# Reading the interface between a minibinder and a DUF1330 protein

The surface covered by this binder, on a DUF1330 domain-containing protein from Pseudomonadota, comprised a helix, a short loop and a stretch of strand. Such a site offers both side chains to pack against and backbone groups to hydrogen-bond with. The binder was a helical miniprotein of 77 residues.

Target sequence: MAAYFIFSHKVTDTNKLNNQYLPQSIDTFKGFDIEILVVDQNIEIIEGDTKNDRTVVLKFKNREQALGWYNCDAYQKVVHLRHESTDGTAVLCDEFDMNSI

Starting binder sequence: NLKEAEEEEMRRSLQYMAGYLRKLAEDHLGSAEAAEEIYQEMMSAIERGEVRDLQALVALFNRGIWKVKREQAAAAQ

The predicted pose of the binder on its target:
């Protein structure tokens, strides 16, 4: 069952995010079955009290792959770049399975 | 002019990013040849001004990945 990492952020350091974090984080995707579904850095707030301007959605083969990637040494060495350049949340959720209804 | 300089900087950033996506394509597809084709398509689209931001670049990358995976699945039947 596919799983999705969803990042909802306000970018606080555009240069660090775009020129340091993004290239290095993509390198950590190797060996994982990851699909980049959304990388929108000019989002529109439809409702809610937030100043977030960036949404990323990553699709993984399953939750084990998603957590394996997030917790792997390679990603953990670069994740500080994201923490230093954004405020917001990262959540992991399961794909809706039509066969389970 | 400043607008043209900003557009050229974005183009160079997208070209730089396309290089990282090429490496990811090779990992996903197991084929340097397929990854090179996807890379050249991304670079061409950037040069022509058809891809102007990271989301558009990733969309083109994803379409390339899916096309090759479909071809690989058909060949393996």
């Amino acid at each position: 069952m596919a799983a999705y990492f969803i990042f909802s952020h306000k970018v606080t350091d555009t240069n660090k995010l775009n020129n340091q974090y993004l290239p290095q984080s993509i390198d950590t995707f190797k060996g994982f079955d990851i699909e980049i579904l959304v990388v929108d850095q000019n989002i529109e707030i439809i409702e809610g009290d937030t100043k977030n301007d960036r949404t990323v959605v990553l699709k993984f083969k399953n939750r084990e792959q998603a957590l394996g990637w997030y917790n792997c040494d390679a990603y953990q060495k670069v994740v500080h770049l994201r923490h230093e350049s954004t405020d917001g949340t990262a959540v992991l959720c399961d794909e809706f399975d039509m066969n389970s209804i | 002019n400043l607008k043209e300089a900003e557009e050229e900087e974005m183009r160079r950033s997208l070209q730089y990013m396309a290089g990282y996506l090429r490496k990811l394509a090779e990992d996903h597809l197991g084929s340097a040849e397929a990854a090179e084709e996807i890379y050249q398509e991304m670079m061409s689209a950037i040069e022509r001004g058809e891809v102007r931001d990271l989301q558009a670049l990733v969309a083109l990358f994803n379409r390339g990945i899916w096309k090759v995976k479909r071809e690989q699945a058909a060949a393996a039947q």

All structures and binding effects described here were computed, not measured.

At the start, the binder's first helix lay along the target's helix and loop, while its third helix met the strand. Each mutant was made from, and compared with, the best design so far, called the incumbent. Residues belong to the binder unless marked as the target's.

## 1. D27->F/N62->Q

D27, in the first helix, rested against target K30 and hydrogen-bonded to the backbone of target G31. N62, in the third, bonded to the backbone of target I36. The mutant was predicted to be by far the weaker binder, and the starting design stayed. It could not be placed reliably on the target, so its contacts were unknown. Disturbing backbone hydrogen bonds from both helices at once may have been the cause.

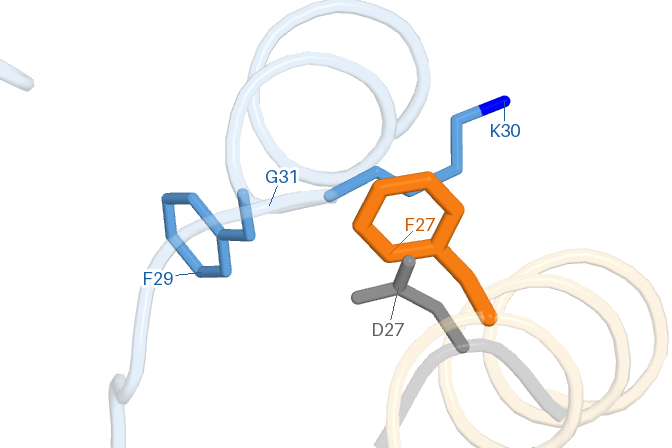
D27->F overlaid on the earlier pose, with the old side chain gray, the new one orange, and target F29, K30 and G31 blue. These views use one predicted model apiece and draw its polar contacts as dashes; the text goes by what most predictions agree on, which may be fewer bonds.

## 2. L24->P/D27->L

L24, in the first helix, lay against target I26 and F29, and D27 met the target loop. Predicted binding suffered severely, and the mutant was dropped. Again no trustworthy pose emerged. Proline lacks the amide hydrogen that a helix relies on and may have distorted this one, though its effect could not be separated from that of replacing D27.

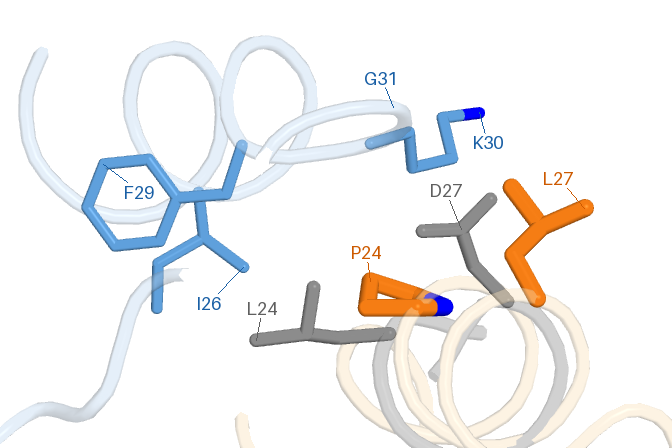
L24->P/D27->L overlaid on the earlier pose, beside target I26, F29, K30 and G31.

## 3. S13->F

S13, in the first helix, only grazed target N19. The mutation yielded a much tighter binder in the prediction, and this became the incumbent. F13 packed against target N18. The large ring probably filled space along the target helix that serine was too short to reach.

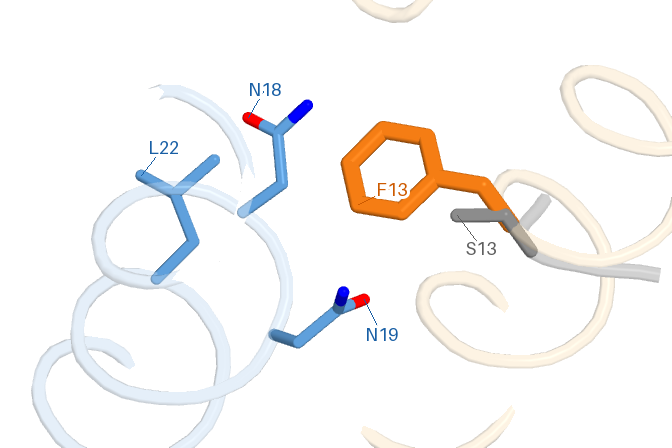
S13->F with target N18, N19 and L22.

## 4. Y20->H/H28->K

In the first helix, Y20 leaned on target P23 and D27, and H28 hydrogen-bonded to the backbone of target I34. For predicted binding the pair was beneficial, and both mutations were carried forward. H20 still touched target P23 and added hydrogen bonds to its backbone and to target D27, while K28 preserved the bond to target I34. The new polar contacts were a plausible explanation, but neither mutation was tested alone.

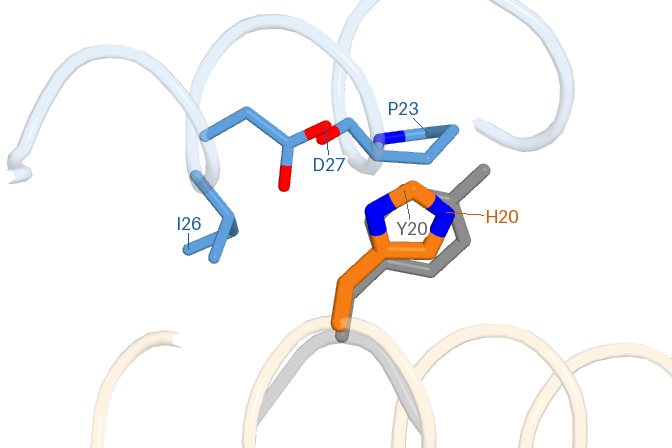
Y20->H with target P23, I26 and D27.

## 5. K28->Y/Q55->F

K28 bonded to the backbone of target I34, and Q55, in the third helix, covered target V39 and D40. This mutant was computed to be much the weaker binder and was set aside. Y28 bonded to the backbone of target F29 and I34 and touched target D33 and I34, and K69 gained a salt bridge to target D33. However, F55 retained only target D40, and L24 left target I26. The bulky rings may have shifted the binder, trading hydrophobic packing for less valuable contacts.

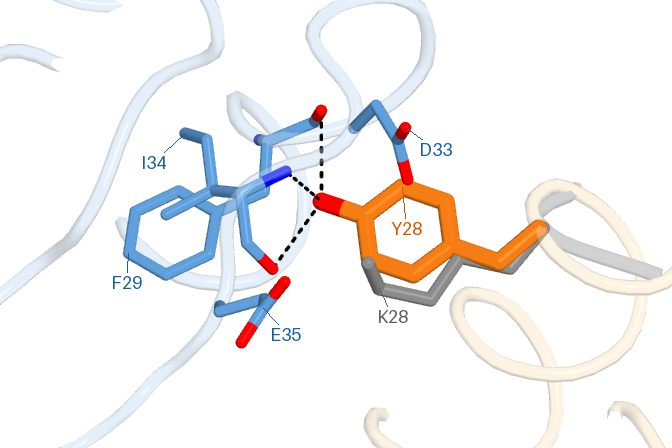
K28->Y with target F29, D33, I34 and E35.

## 6. H20->K

H20 sat against target P23 and hydrogen-bonded to its backbone and to target D27. Modelled binding was essentially unaffected, so histidine stayed. K20 lay along target P23, I26 and D27 and formed a salt bridge with that aspartate, while the binder's K23 lost its own bridge to it. One lysine seemed simply to have taken over from another.

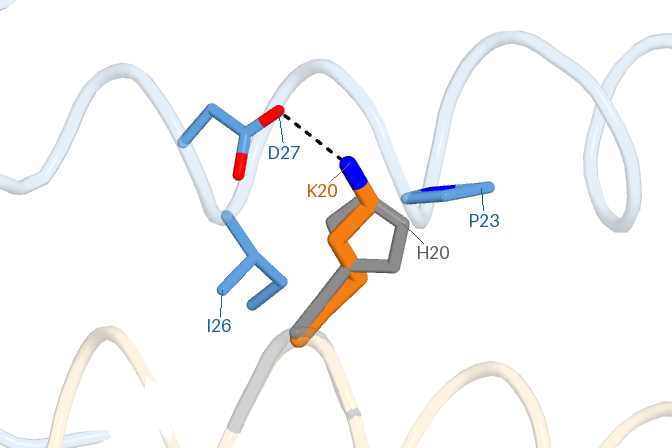
H20->K with target P23, I26 and D27.

## 7. K23->G/W66->R

K23, in the first helix, formed a salt bridge with target D27, and W66, in the third, hydrogen-bonded to target E35. Together the mutations yielded a tighter predicted binder, the new incumbent. G23 merely brushed target K30, and R66 made a salt bridge with target E35. Nearby, H20 gained packing against target I26, and L24 against target K30. Removing the lysine may have let the first helix settle closer, though either mutation could have supplied the gain.

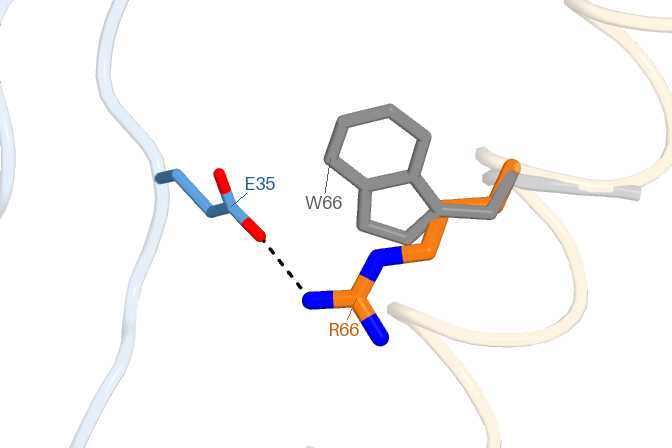
W66->R with target E35.

## 8. E36->R

E36, in the second helix, had no lasting contact with the target. For computed binding, the charge reversal was neutral, and it was not kept. R36 made no stable contact either, which probably explained the indifference.

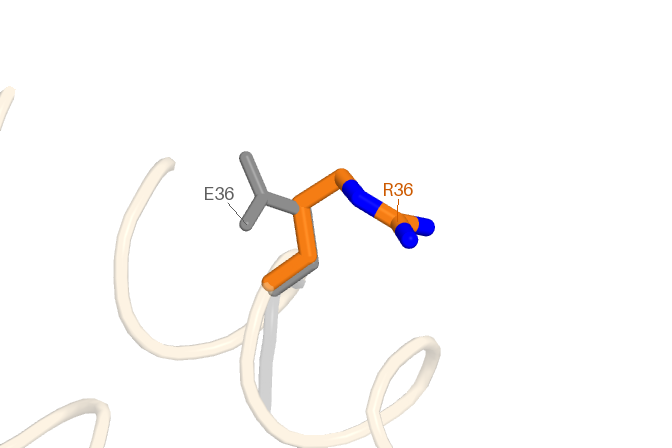
E36->R, with no target residue near enough to draw.

## 9. Y16->F/R66->I

Y16, in the first helix, rested on target P23, and R66 paired with target E35. The mutant was predicted to be neither stronger nor weaker, and the incumbent stood. F16 kept the proline contact, suggesting that the ring mattered more than the hydroxyl. I66 lost touch with the target at no evident cost.

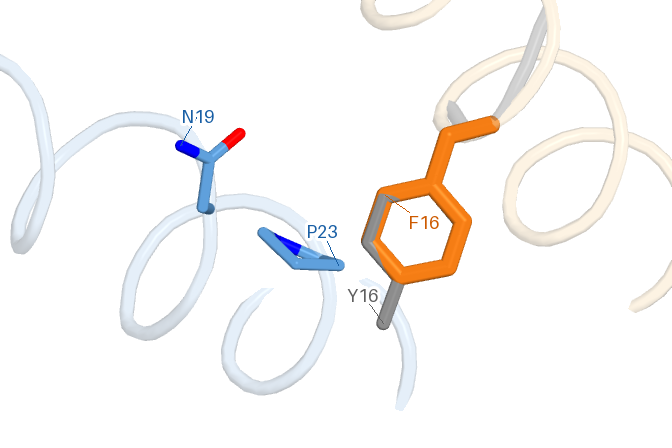
Y16->F with target N19 and P23.

## 10. L21->G/L54->G

L21, in the first helix, packed against target I26, and L54, in the third, against target V39. Predicted binding suffered, and both leucines stayed. G21 made no lasting contact, and G54 scarcely reached target V39. Glycine removes hydrophobic surface and makes helices more flexible, and either effect could have contributed at either position.

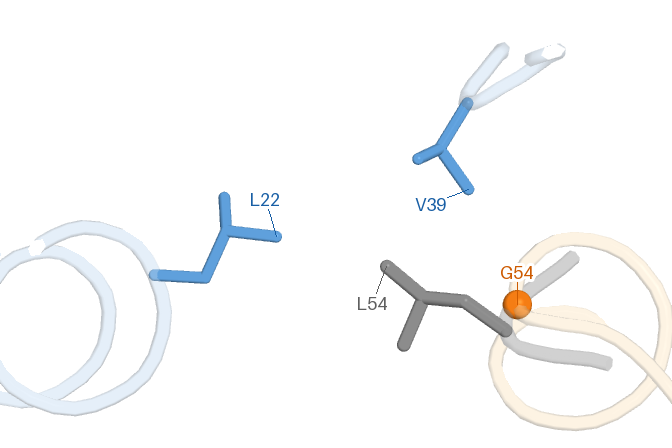
L54->G with target L22 and V39.

## 11. L54->V/R66->N

L54 touched target V39, and R66 bridged to target E35. The mutations yielded a binder computed to be about equivalent to the incumbent, which was retained. V54 met target V39 and Q41, whereas N66 found no regular partner. A smaller hydrophobic side chain apparently sufficed at position 54.

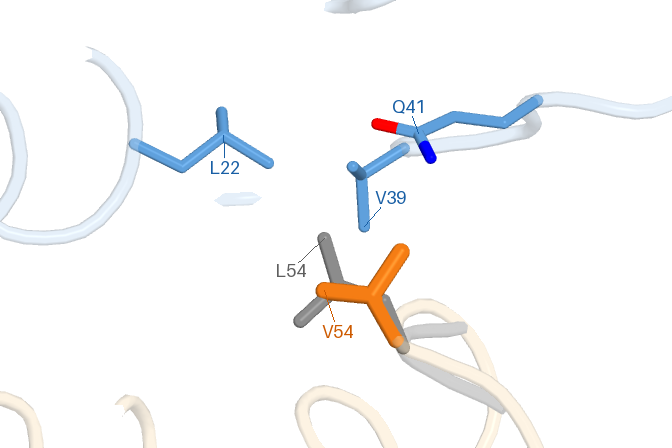
L54->V with target L22, V39 and Q41.

## 12. F13->L

In the incumbent, F13 lay against target N18 and L22. For predicted binding, leucine was neutral, and phenylalanine stayed. L13 kept the contact with target N18, and the neighboring M17 picked up target I26. Position 13 thus seemed to reward hydrophobic bulk without requiring an aromatic ring.

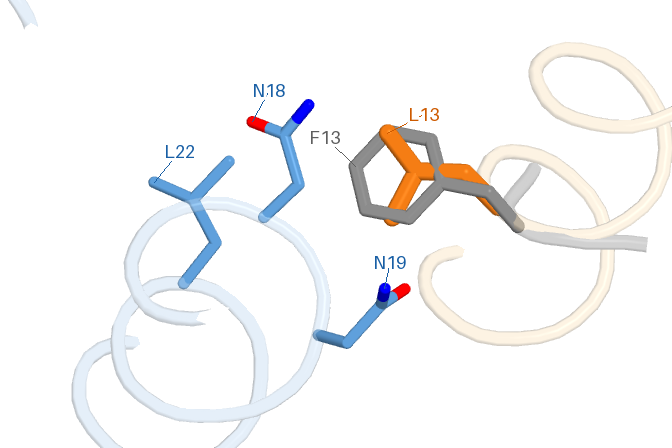
F13->L with target N18, N19 and L22.

## 13. R66->I

R66, the salt-bridge partner of target E35, was now replaced alone. The mutant was modelled as neither stronger nor weaker and was not adopted. I66 had no persistent contact, and Q55 slipped off target V39. The salt bridge therefore looked dispensable, suggesting that mutant 7 owed its gain to K23->G, to removal of the tryptophan, or to both.

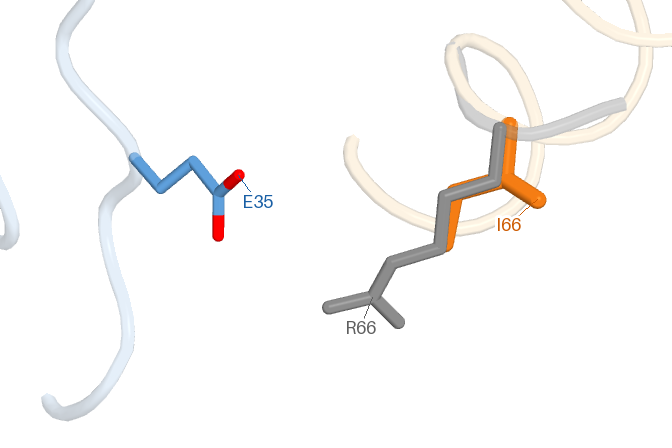
R66->I with target E35.

## 14. D27->E/N62->Y

D27 touched target K30 and bonded to the backbone of target G31, while N62 bonded to that of target I36. Computed binding suffered, and the incumbent held. E27 reproduced the aspartate's contacts, and Y62 kept the backbone bond while packing against target E35 and I36. M17 gained target I26, and L24 lost target K30. These contacts did not clearly explain the decline, though longer side chains might make the same bonds with more strain.

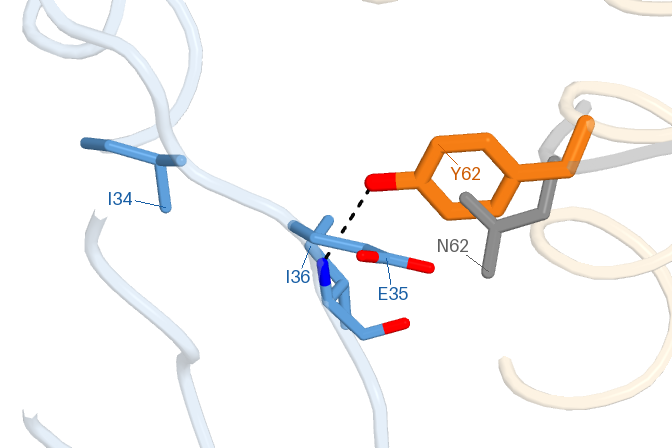
N62->Y with target I34, E35 and I36.

## 15. F13->Q/G23->Y

F13 covered target N18 and L22, and G23 lightly touched target K30. The pair yielded a looser predicted binder and was discarded. Q13 only skimmed target N18 and N19, and Y23 made no sustained contact. H20 lost target I26 and L24 lost target K30, the packing gained in mutant 7. Both a polar residue at 13 and renewed bulk at 23 could have loosened the first helix's fit.

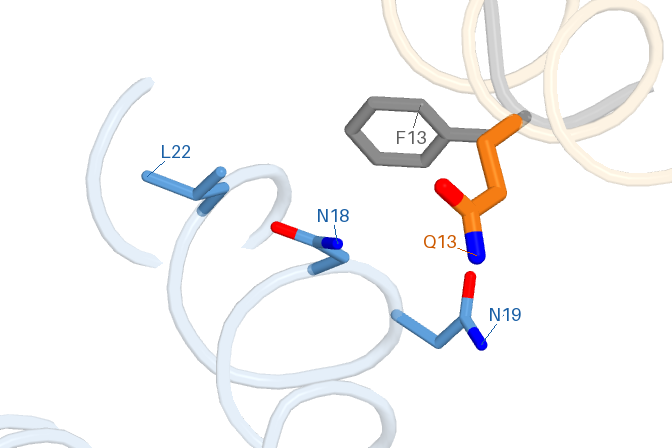
F13->Q with target N18, N19 and L22.

## 16. S44->R/V68->T

Neither S44, in the second helix, nor V68, in the third, consistently touched the target. For modelled binding the pair was neutral, and the incumbent was unchanged. R44 and T68 also stayed off the interface, where added charge and polarity presumably mattered little.

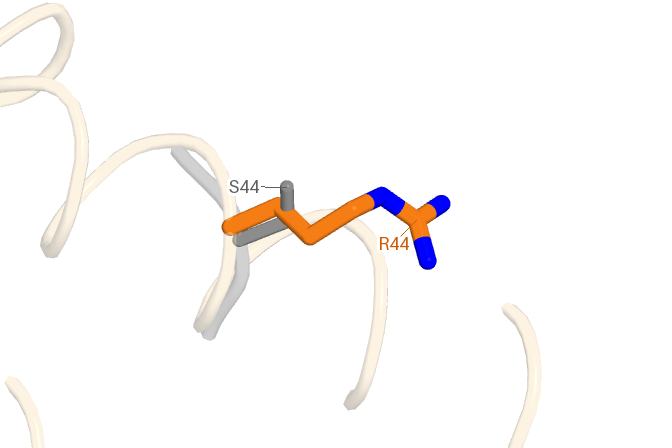
S44->R, with no target residue near enough to draw.

## 17. L24->F/V58->R

L24 nestled against target I26, F29 and K30, and V58, in the third helix, against target I36 and V39. The mutant was predicted to be the weaker binder by a wide margin and was dropped. F24 retained only target F29. R58 instead met target L37 and V38, bonding to the backbone of the former. Q55 lost target D40, and R66 lost its salt bridge. The larger side chains, one of them charged, probably fitted this hydrophobic patch poorly and displaced the helices.

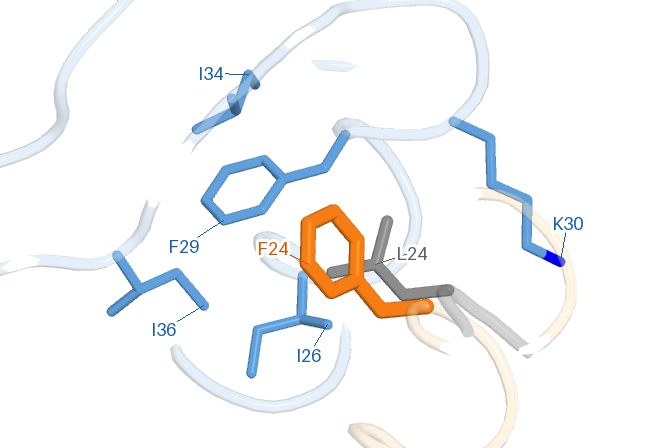
L24->F with target I26, F29, K30, I34 and I36.

## 18. Y16->W/D27->H

Y16 lay on target P23, and D27 engaged target K30 and the backbone of target G31. Predicted binding suffered, and neither mutation was kept. W16 reached target N19 as well as P23, while H27 still touched target K30 but lost the backbone hydrogen bond. That loss was a plausible cause, although a cost from tryptophan could not be excluded.

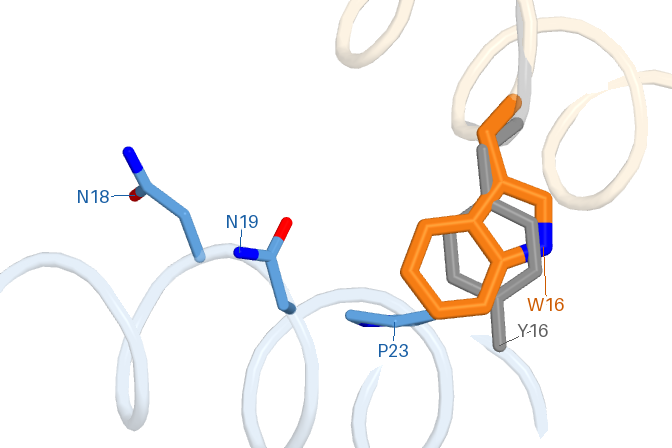
Y16->W with target N18, N19 and P23.

## The resulting design and what the target wants

The best design was mutant 7, which carried S13->F/Y20->H/K23->G/H28->K/W66->R relative to the start and was predicted to bind far better, with a confidently modelled interface.

Final binder sequence: NLKEAEEEEMRRFLQYMAGHLRGLAEDKLGSAEAAEEIYQEMMSAIERGEVRDLQALVALFNRGIRKVKREQAAAAQ

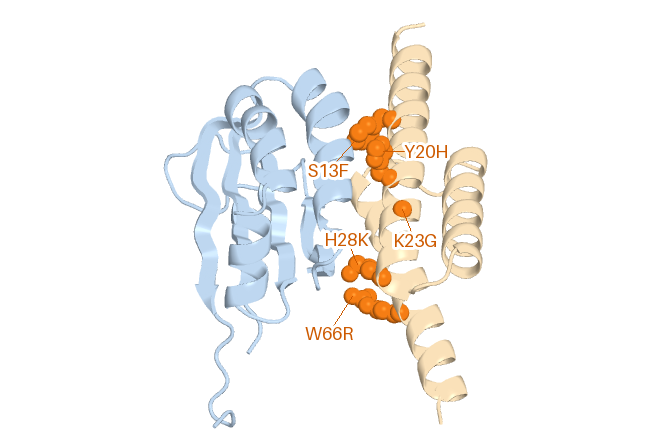
The final complex, with the target pale blue, the binder pale orange, and side chains that differ from the start as orange spheres.

The predictions favored a hydrophobic face along the target helix: phenylalanine or leucine at 13, tyrosine or phenylalanine at 16, and M17, L21 and L24 beside them. Against the strand they favored compact aliphatic residues, with valine at 58 and leucine or valine at 54, next to Q55.

Around this packing, they favored histidine or lysine at 20, facing target D27, and possibly minimal bulk at 23. The binder's D27, K28 and N62 supplied hydrogen bonds to the target backbone. Every mutant that replaced the binder's D27 or N62 had weaker predicted binding, although none changed either residue alone. Position 66 did not need its salt bridge, and the substitutions at 36, 44 and 68 made little difference.

With the caution that each came paired with another mutation, the predictions argued against proline in the first helix, glycine in place of the interface leucines, a polar glutamine at 13, and larger side chains at 24, 28, 55, 58 and 62. Overall, they favored preserving close packing and backbone hydrogen bonds over simply adding contacts.